Interviewer: Which surface of the target, an archaeal ArsR-family transcriptional regulator, does this antibody Fv cover?

The target sequence is MLKQETDKLELKAKLFRGFGDMTRLSILESIIDEEKTVTDISQKVKQSQSNVSNHLSCLLECGLVKIRKDGKNRFYSIGDKRVVKLLKQGDDILSDIADGIYSCVNYKK

The starting Fv is VH: QVQLTESGPGLVAPSQSLSITCTVSGFSLTQYAVHWVRQPPGKGLEWLVVIRDASNPTYNSALKSRLSISKDNSKSQVFLKMNSLQTDDTAMYYCARVEDDTYWGQGTTLTVSS VL: DIELTQSPATLSVTPGDSVSLSCRASQSIDYYTHWYQQKSHESPRLLIKYDDDLESGIPSRFSGSGSGTDFTLSINSVETEDFGMYFCQQSHDFERTFGGGTKLEIK

Folding the sequences together gives this model.
């Protein structure tokens, strides 16, 4: 449970910064429709398996992804189902404001 | 254009094995999973299996002992095998891609009859 | 296995009627409910994904709603091309399951 309004705002900001990595975002997007192993994710997002595995460790620790084990395979899926709706709402917002975000100088690096 | 096309033997005797093929075009089997789903006449849909590129297939747990699946990426083909066929395995068999956009084949009918 | 129960099994209506089709799940499947239409001798056609997200090219008279274990497909002002079977499907678990279907037929 969040203790105070200030604690909630800090945690919310931290949550949104977690989505602000392009590789981590592409990993989350890649497992909405299908659970995937590290190898399958690596092929889909075109990143090295070690890079993908590092991001997945972070996402797993944060609860944004979950694991299902089947023999030697570890299948990753979205951990909190509300993340699916958040990601799709982001697409809806972008359909209206993408040009403004693209040209915004305050979103450098 | 994404397309999936099923082909199979049509009629098979009980206790024999089924082998059906899904031929895909417009996408790579190295980047998209393929699902198999069947539909008995006048009944609902039953998911069977998904095959991915590098990971083990995932099977419907009730049918796992009778199902196997493989693929040939260079031929863009997925192969479904089912052993010990019974008359209640009579169904339309579909392959599908459900990631990003959804595409289904037209299906192939299997009749299991003596 | 997550069991999906659809009701009614058959729904007889006149074109222009508005209808609701029910899908009840044996456990929560929030955000992972999908709806398919299947006409005679055709492959399933996706209408609604992720509870309420209308698939591209699907008429706006179709809508999805619900939460938890209770989900609804609504058709506002049924047209003659809408008659056929409707299935709900869940992807909450790796083992996808379908409901038994609702037949929408002309009265």
């Amino acid at each position: 449970m969040l203790k105070q309004e200030t604690d909630k705002l800090e945690l919310k900001a931290k949550l949104f910064r977690g989505f602000g990595d392009m590789t981590r975002l592409s990993i989350l997007e890649s497992i909405i429709d299908e659970e995937k192993t590290v190898t399958d994710i690596s092929q889909k997002v075109k990143q090295s398996q070690s890079n993908v595995s590092n991001h997945l460790s972070c996402l797993l620790e944060c609860g944004l992804v979950k694991i299902r084990k089947d023999g030697k395979n570890r299948f990753y899926s979205i951990g909190d189902k509300r993340v699916v709706k958040l990601l799709k709402q982001g697409d809806d917002i972008l359909s209206d404001i993408a040009d403004g975000i693209y040209s915004c100088v305050n979103y450098k690096k | 254009q994404v397309q999936l096309t099923e082909s199979g033997p049509g009629l098979v005797a009980p206790s024999q094995s089924l082998s059906i093929t899904c031929t895909v075009s417009g996408f790579s089997l190295t980047q998209y999973a393929v699902h198999w789903v069947r539909q008995p006449p006048g009944k609902g849909l039953e998911w069977l299996v998904v095959i991915r590129d590098a990971s083990n297939p995932t099977y419907n747990s009730a049918l796992k002992s009778r199902l196997s699946i493989s693929k040939d990426n260079s031929k863009s083909q997925v192969f479904l095998k089912m052993n010990s066929l019974q008359t209640d395995d009579t169904a339309m068999y579909y392959c599908a891609r459900v990631e990003d956009d959804t595409y289904w084949g037209q299906g192939t009918t299997l009749t299991v009859s003596s | 296995d997550i069991e999906l129960t659809q009701s009614p099994a058959t729904l007889s209506v006149t074109p222009g009627d508005s209808v609701s089709l029910s899908c009840r799940a044996s456990q929560s499947i929030d955000y992972y409910t999908h709806w398919y239409q299947q006409k005679s001798h055709e492959s399933p056609r996706l209408l609604i994904k992720y509870d309420d997200d209308l698939e591209s090219g699907i008429p706006s008279r179709f809508s999805g709603s619900g939460s938890g274990t209770d989900f609804t497909l609504s058709i506002n002002s049924v047209e003659t091309e809408d008659f056929g079977m409707y299935f709900c499907q869940q992807s909450h678990d790796f083992e996808r399951t379908f409901g038994g279907g609702t037949k929408l037929e002309i009265k």

Designer: A highly charged patch running from Ile32 to Lys44, strand residues including Arg68 and Phe75, and a helix bearing Lys81, Lys85 and Lys88. Numbering is sequential along each chain, and residues without a heavy-chain or light-chain label are the target's. Every structure and outcome here is computed rather than measured.

Interviewer: Does heavy-chain D53E + heavy-chain E99D + light-chain Y32F do anything to binding?

Designer: Yes, it's predicted to strengthen it. Heavy-chain Asp53 only hydrogen-bonds to Gln43, whereas the longer glutamate forms salt bridges with Lys36 and Lys44. Heavy-chain Asp99 keeps its predecessor's bridges to those lysines, and light-chain Phe32 still rests against Lys81 and Val84. The added bridges may explain the gain, though no swap is isolated. This becomes the parent sequence for the next step.

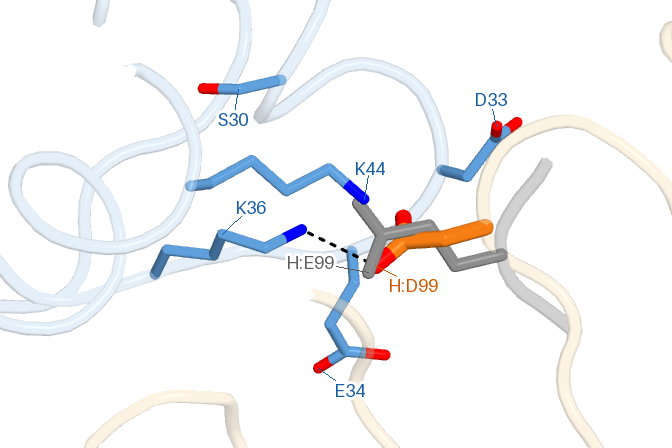
Heavy-chain E99D near Lys36 and Lys44, with the old side chain gray, the new one orange and the target's residues blue. In every panel, a dashed line is a polar contact in that particular model; the text counts only contacts that most of the models share.

Interviewer: Say we engineer in heavy-chain A54Y + heavy-chain V98H. Gain, loss or no real change?

Designer: A predicted loss. Heavy-chain Tyr54 keeps alanine's backbone hydrogen bond to Asp40, but its packing shifts from Asp40 to Gln43. Heavy-chain Thr30 and Gln31 lose their bonds to Gln43 and Lys44, perhaps displaced by the ring. Heavy-chain position 98 only grazes the target either way.

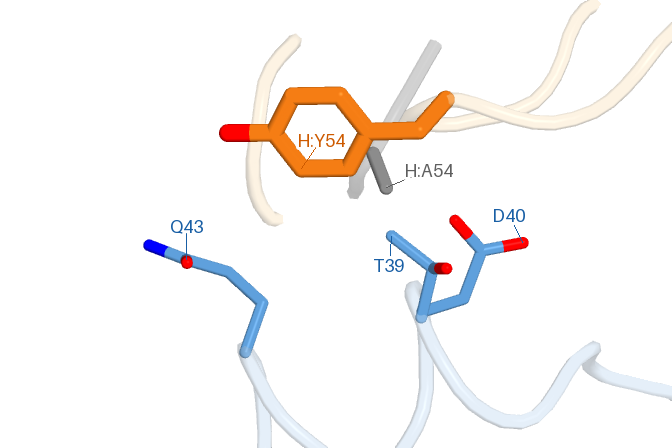
Heavy-chain A54Y beside Thr39, Asp40 and Gln43.

Interviewer: Tell me if heavy-chain R52S + light-chain D52N compromises binding.

Designer: Yes, severely in the prediction, which yields no reliable complex. In the parent sequence, heavy-chain Arg52 pairs with Glu34 and Glu35 and lies against Asp40 and Phe75, while light-chain Asp52 pairs with Lys85. Both charges go, and serine presumably can't span the arginine's space.

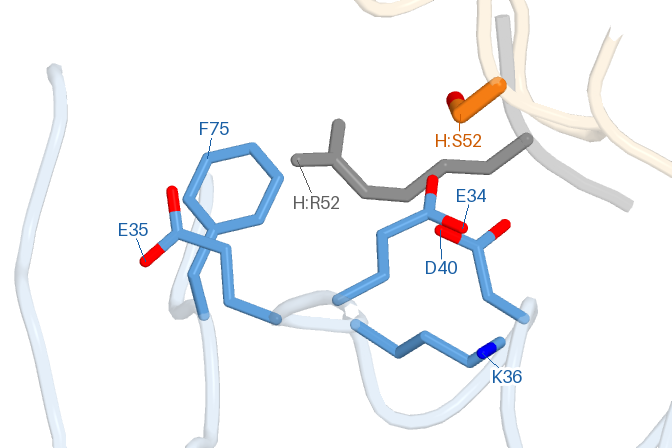
Heavy-chain R52S with Glu34, Glu35, Asp40 and Phe75.

Interviewer: What's the effect of heavy-chain A54S + light-chain I29D?

Designer: Positive, as modelled. Heavy-chain Ser54 keeps the backbone bond to Asp40 and adds another through its hydroxyl. Light-chain position 29 makes no lasting contact before or after, but light-chain Asp51 gains a salt bridge to Lys81, so an indirect contribution is possible. Both swaps join the parent sequence.

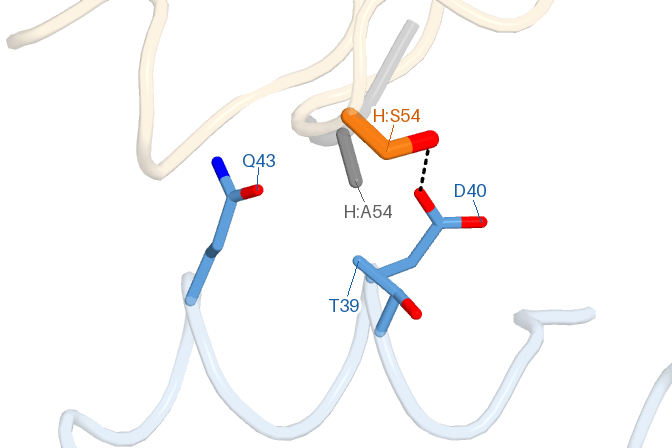
Heavy-chain A54S beside Thr39, Asp40 and Gln43.

Interviewer: Does heavy-chain D99N + light-chain D30Y change binding at all?

Designer: Yes, it's expected to weaken it. Heavy-chain Asn99 has nearly aspartate's shape but no charge, and the bridges to Lys36 and Lys44 vanish. Light-chain Tyr30 only brushes Lys81, where aspartate made firm contact. Both swaps remove negative charge beside lysines, a plausible cause.

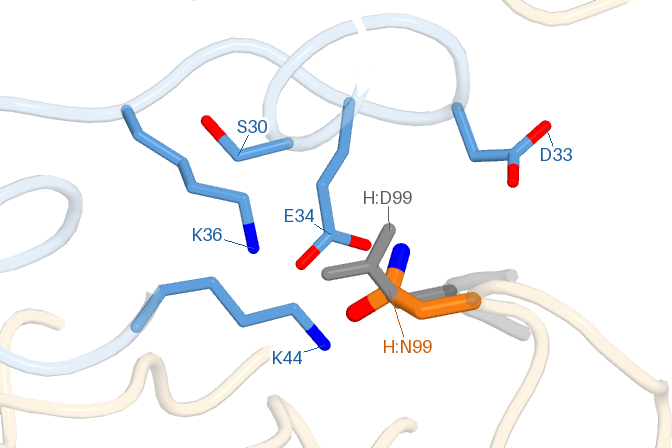
Heavy-chain D99N near Asp33, Glu34, Lys36 and Lys44.

Interviewer: Suppose we make heavy-chain E53Y + heavy-chain D99W + light-chain R96K. Gain, loss or neither?

Designer: A large predicted loss, with no trustworthy placement of the Fv. Bulky aromatics replace the two acids that pair with Lys36, and light-chain Lys96 may not reproduce arginine's bond to the Asp33 backbone. The blame can't be divided.

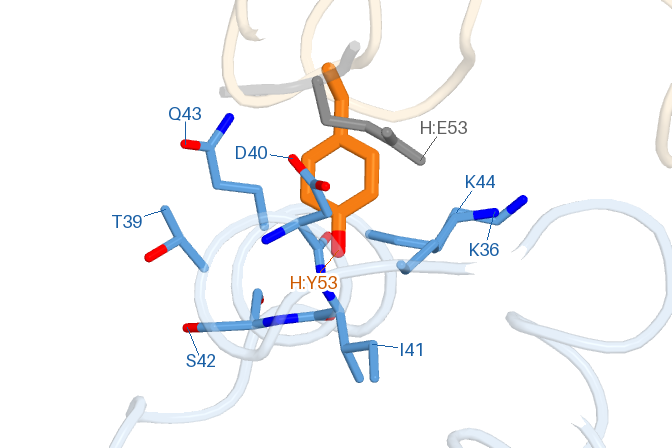
Heavy-chain E53Y laid onto the earlier design's pose, near Lys36, Asp40 and Gln43.

Interviewer: Is binding compromised by heavy-chain S54P + heavy-chain V98Y + light-chain Y50F?

Designer: Yes, the prediction is weaker. Heavy-chain Pro54, lacking both a hydroxyl and a backbone NH, loses both bonds to Asp40 and touches Asn73 instead. Light-chain Phe50 still meets Ile32 and Lys88 but gives up tyrosine's hydrogen bond to Asp33. Heavy-chain position 98 stays peripheral, so the lost bonds seem the likelier cause.

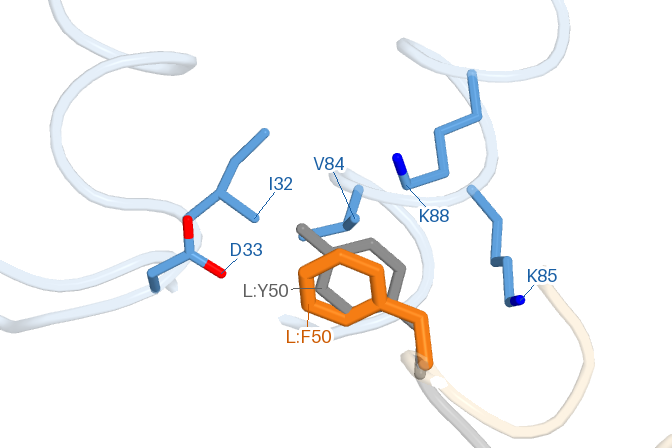
Light-chain Y50F among Ile32, Asp33, Val84 and Lys88.

Interviewer: Your verdict on heavy-chain R52Y + heavy-chain S54G + light-chain F32Y?

Designer: Negative, and strongly so in the prediction. Heavy-chain Tyr52 keeps Phe75 and hydrogen-bonds to Glu35, but loses arginine's charge and its contact with Asp40. Heavy-chain Gly54 holds Asp40 by backbone alone, and heavy-chain Glu53 loses Lys36. Light-chain Tyr32 adds a bond to the Lys81 backbone, apparently too little to compensate.

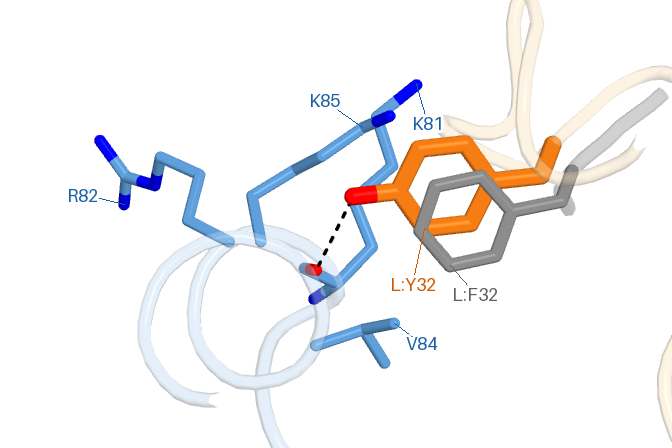
Light-chain F32Y against Lys81, Val84 and Lys85.

Interviewer: Does heavy-chain S54E + light-chain D51S do anything to binding?

Designer: Yes, it greatly weakens predicted binding. Heavy-chain Glu54 puts a negative charge beside Asp40, where serine offered hydrogen bonds, and heavy-chain Glu53 again loses Lys36. Light-chain Ser51 drops the bridge to Lys81. Repulsion and lost attraction probably both matter.

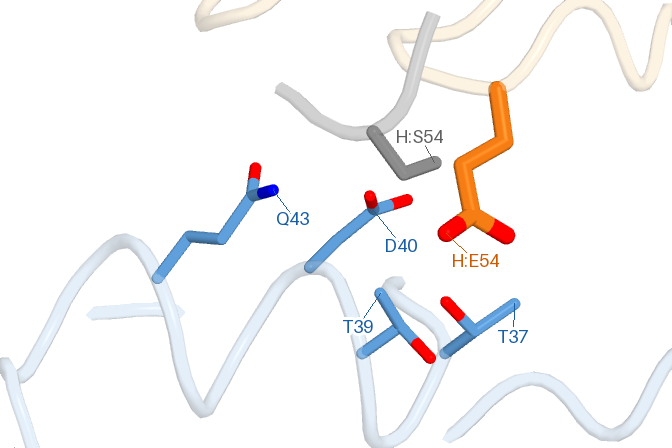
Heavy-chain S54E beside Thr39, Asp40 and Gln43.

Interviewer: Say we introduce heavy-chain D99E + light-chain F94S. Gain, loss or no real change?

Designer: No real change is predicted. Heavy-chain Glu99 bridges Lys36 and Lys44 as aspartate does, suggesting charge matters more than length. Light-chain Ser94 hydrogen-bonds to Glu35, which phenylalanine only skimmed. The parent sequence stays.

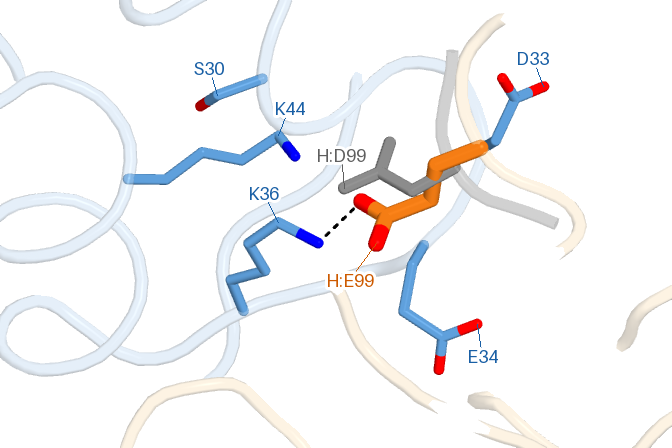
Heavy-chain D99E near Glu34, Lys36 and Lys44.

Interviewer: Tell me if heavy-chain R52Y + light-chain D93S compromises binding.

Designer: Yes, predicted binding falls sharply. Heavy-chain Tyr52 again touches Glu35 and Phe75 but not Asp40, and light-chain Ser93 gives up aspartate's contact with Arg68. Every replacement of heavy-chain Arg52 accompanies a large drop, suggesting this acidic neighbourhood wants a long, positive side chain, though it's never swapped alone.

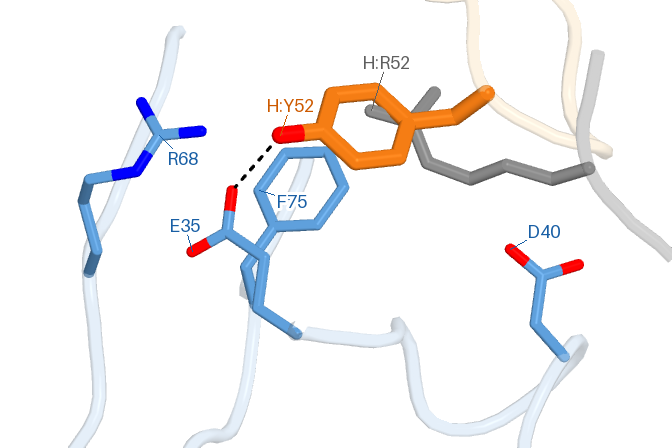
Heavy-chain R52Y with Glu35, Asp40, Arg68 and Phe75.

Interviewer: How does heavy-chain S54G + light-chain F32Y + light-chain F94P affect binding?

Designer: Negatively, by the prediction. Heavy-chain Gly54 leaves Asp40 altogether, and heavy-chain Glu53 loses Lys36, perhaps because glycine loosens the loop. Light-chain Tyr32 again bonds to the Lys81 backbone, and light-chain Pro94 settles against Arg68. The drop is smaller than when the first two swaps accompany heavy-chain R52Y, further implicating the arginine.

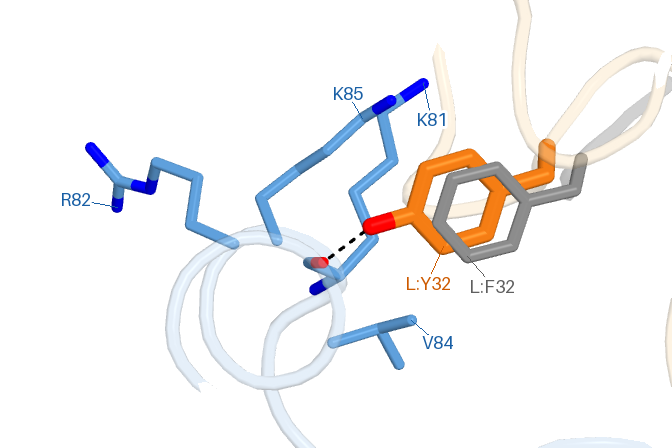
Light-chain F32Y beside Lys81, Arg82, Val84 and Lys85.

Interviewer: Does light-chain D52N + light-chain R96L alter binding?

Designer: Yes, it's modelled as weaker. Light-chain Asn52 reduces the Lys85 salt bridge to a hydrogen bond. Light-chain Leu96, with no polar side-chain group, loses arginine's bond to the Asp33 backbone. Either could be responsible.

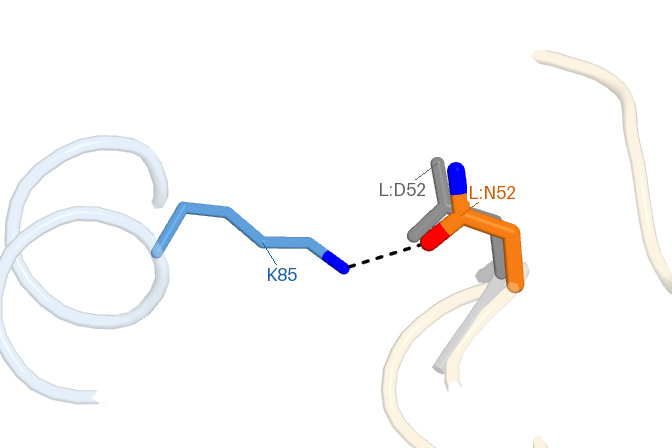
Light-chain D52N beside Lys85.

Interviewer: Suppose we build in heavy-chain D99E + light-chain F94P. Gain, loss or neither?

Designer: Neither, as computed. Heavy-chain Glu99 again preserves both lysine bridges. Light-chain Pro94 takes over the Arg68 contact from light-chain Asp93, which turns to Glu35. Light-chain position 94 looks tolerant, and the parent sequence is unchanged.

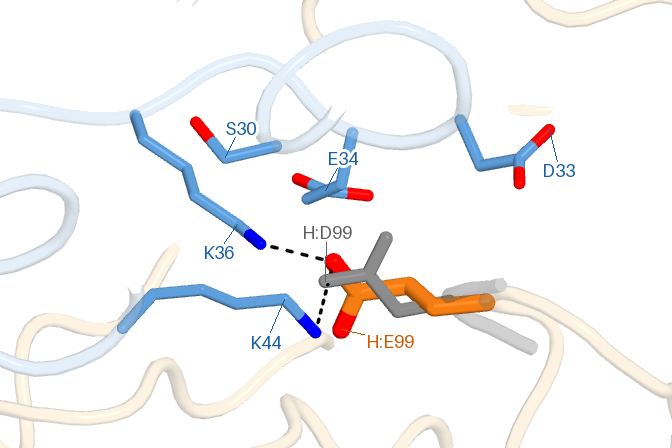
Heavy-chain D99E with Asp33, Glu34, Lys36 and Lys44.

Interviewer: Does heavy-chain T30V + light-chain D52G compromise binding?

Designer: No, predicted binding is about the same, so the parent sequence stands. Heavy-chain Val30 keeps threonine's backbone bond to Gln43 and adds packing there. Light-chain Gly52 abandons Lys85. Unless valine compensates, that bridge is dispensable, which points toward light-chain R96L as the cause of the earlier loss.

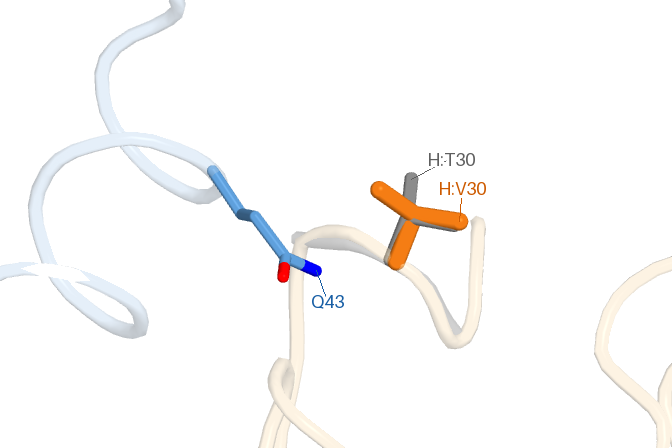
Heavy-chain T30V beside Gln43.

Interviewer: A verdict on heavy-chain V50N + heavy-chain E53S + heavy-chain D99R?

Designer: Negative, with a large predicted drop and no dependable complex. Heavy-chain Val50 only grazes Glu34, but the other two swaps remove the acids that pair with Lys36. Heavy-chain Arg99 would also put positive charge beside Lys36 and Lys44, probably repelling them.

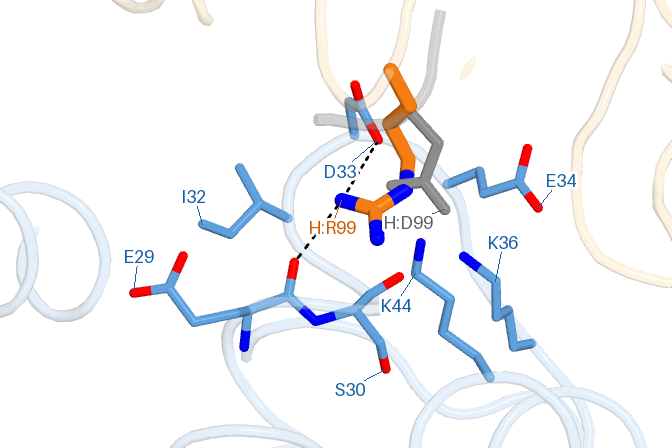
Heavy-chain D99R near Asp33, Glu34, Lys36 and Lys44.

Interviewer: Does heavy-chain V98H + light-chain F32I do anything to binding?

Designer: Yes, it's predicted to weaken it. Light-chain Ile32 keeps Lys81 and Val84 but loses the ring's contact with Lys85, and light-chain Asp53 loses its bridge to that lysine. Heavy-chain His98 hardly meets the target, like valine, so its contacts explain little, though both designs carrying it fare worse.

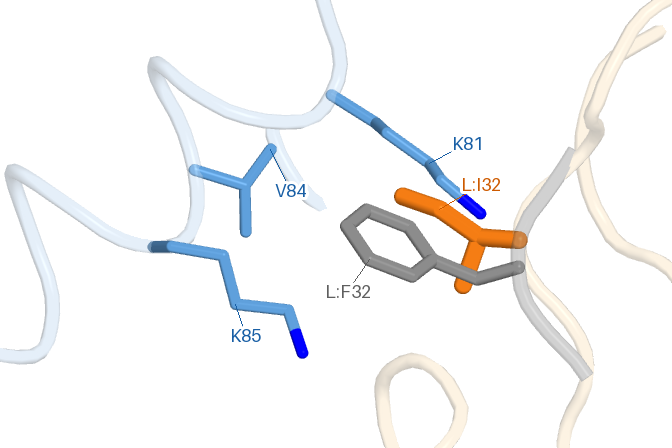
Light-chain F32I against Lys81, Val84 and Lys85.

Interviewer: Which design comes out best overall?

Designer: The one carrying heavy-chain D53E + heavy-chain A54S + heavy-chain E99D + light-chain I29D + light-chain Y32F. Its interface is confidently modelled, and its predicted binding is far better than the start's.

Its sequence is VH: QVQLTESGPGLVAPSQSLSITCTVSGFSLTQYAVHWVRQPPGKGLEWLVVIRESSNPTYNSALKSRLSISKDNSKSQVFLKMNSLQTDDTAMYYCARVDDDTYWGQGTTLTVSS VL: DIELTQSPATLSVTPGDSVSLSCRASQSDDYFTHWYQQKSHESPRLLIKYDDDLESGIPSRFSGSGSGTDFTLSINSVETEDFGMYFCQQSHDFERTFGGGTKLEIK

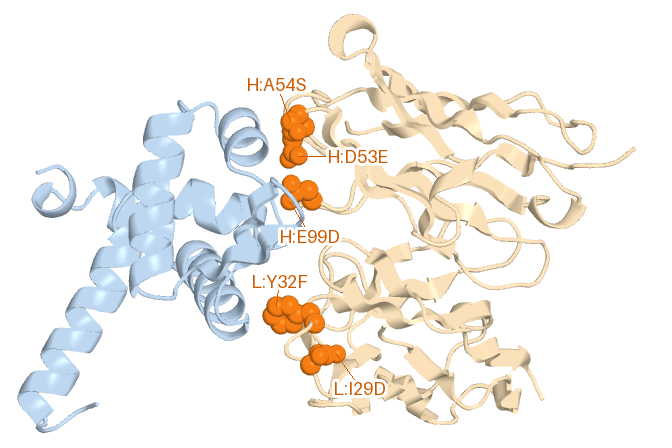
The whole final complex, with the target pale blue, the binder pale orange and the side chains that differ from the start as orange spheres.

Interviewer: So what does this target want from a binder?

Designer: The predictions favor acids facing its lysines: glutamate at heavy-chain 53 for Lys36, either acid at heavy-chain 99 for Lys36 and Lys44, and probably aspartate at light-chain 51 for Lys81. For its acidic residues, they favor heavy-chain Arg52 and the small hydrogen-bond donor heavy-chain Ser54 by Asp40, with light-chain Tyr50 and light-chain Arg96 bonding to Asp33. Light-chain Phe32 supplies a ring against Lys81, Val84 and Lys85, while light-chain 94 looks flexible in what it accepts.

Since the swaps come in groups, these preferences are inferences. The predictions argue against replacing heavy-chain Arg52, removing or reversing the charge at heavy-chain 99, enlarging heavy-chain 98, and putting an acid, a bulky ring, proline or glycine at heavy-chain 54.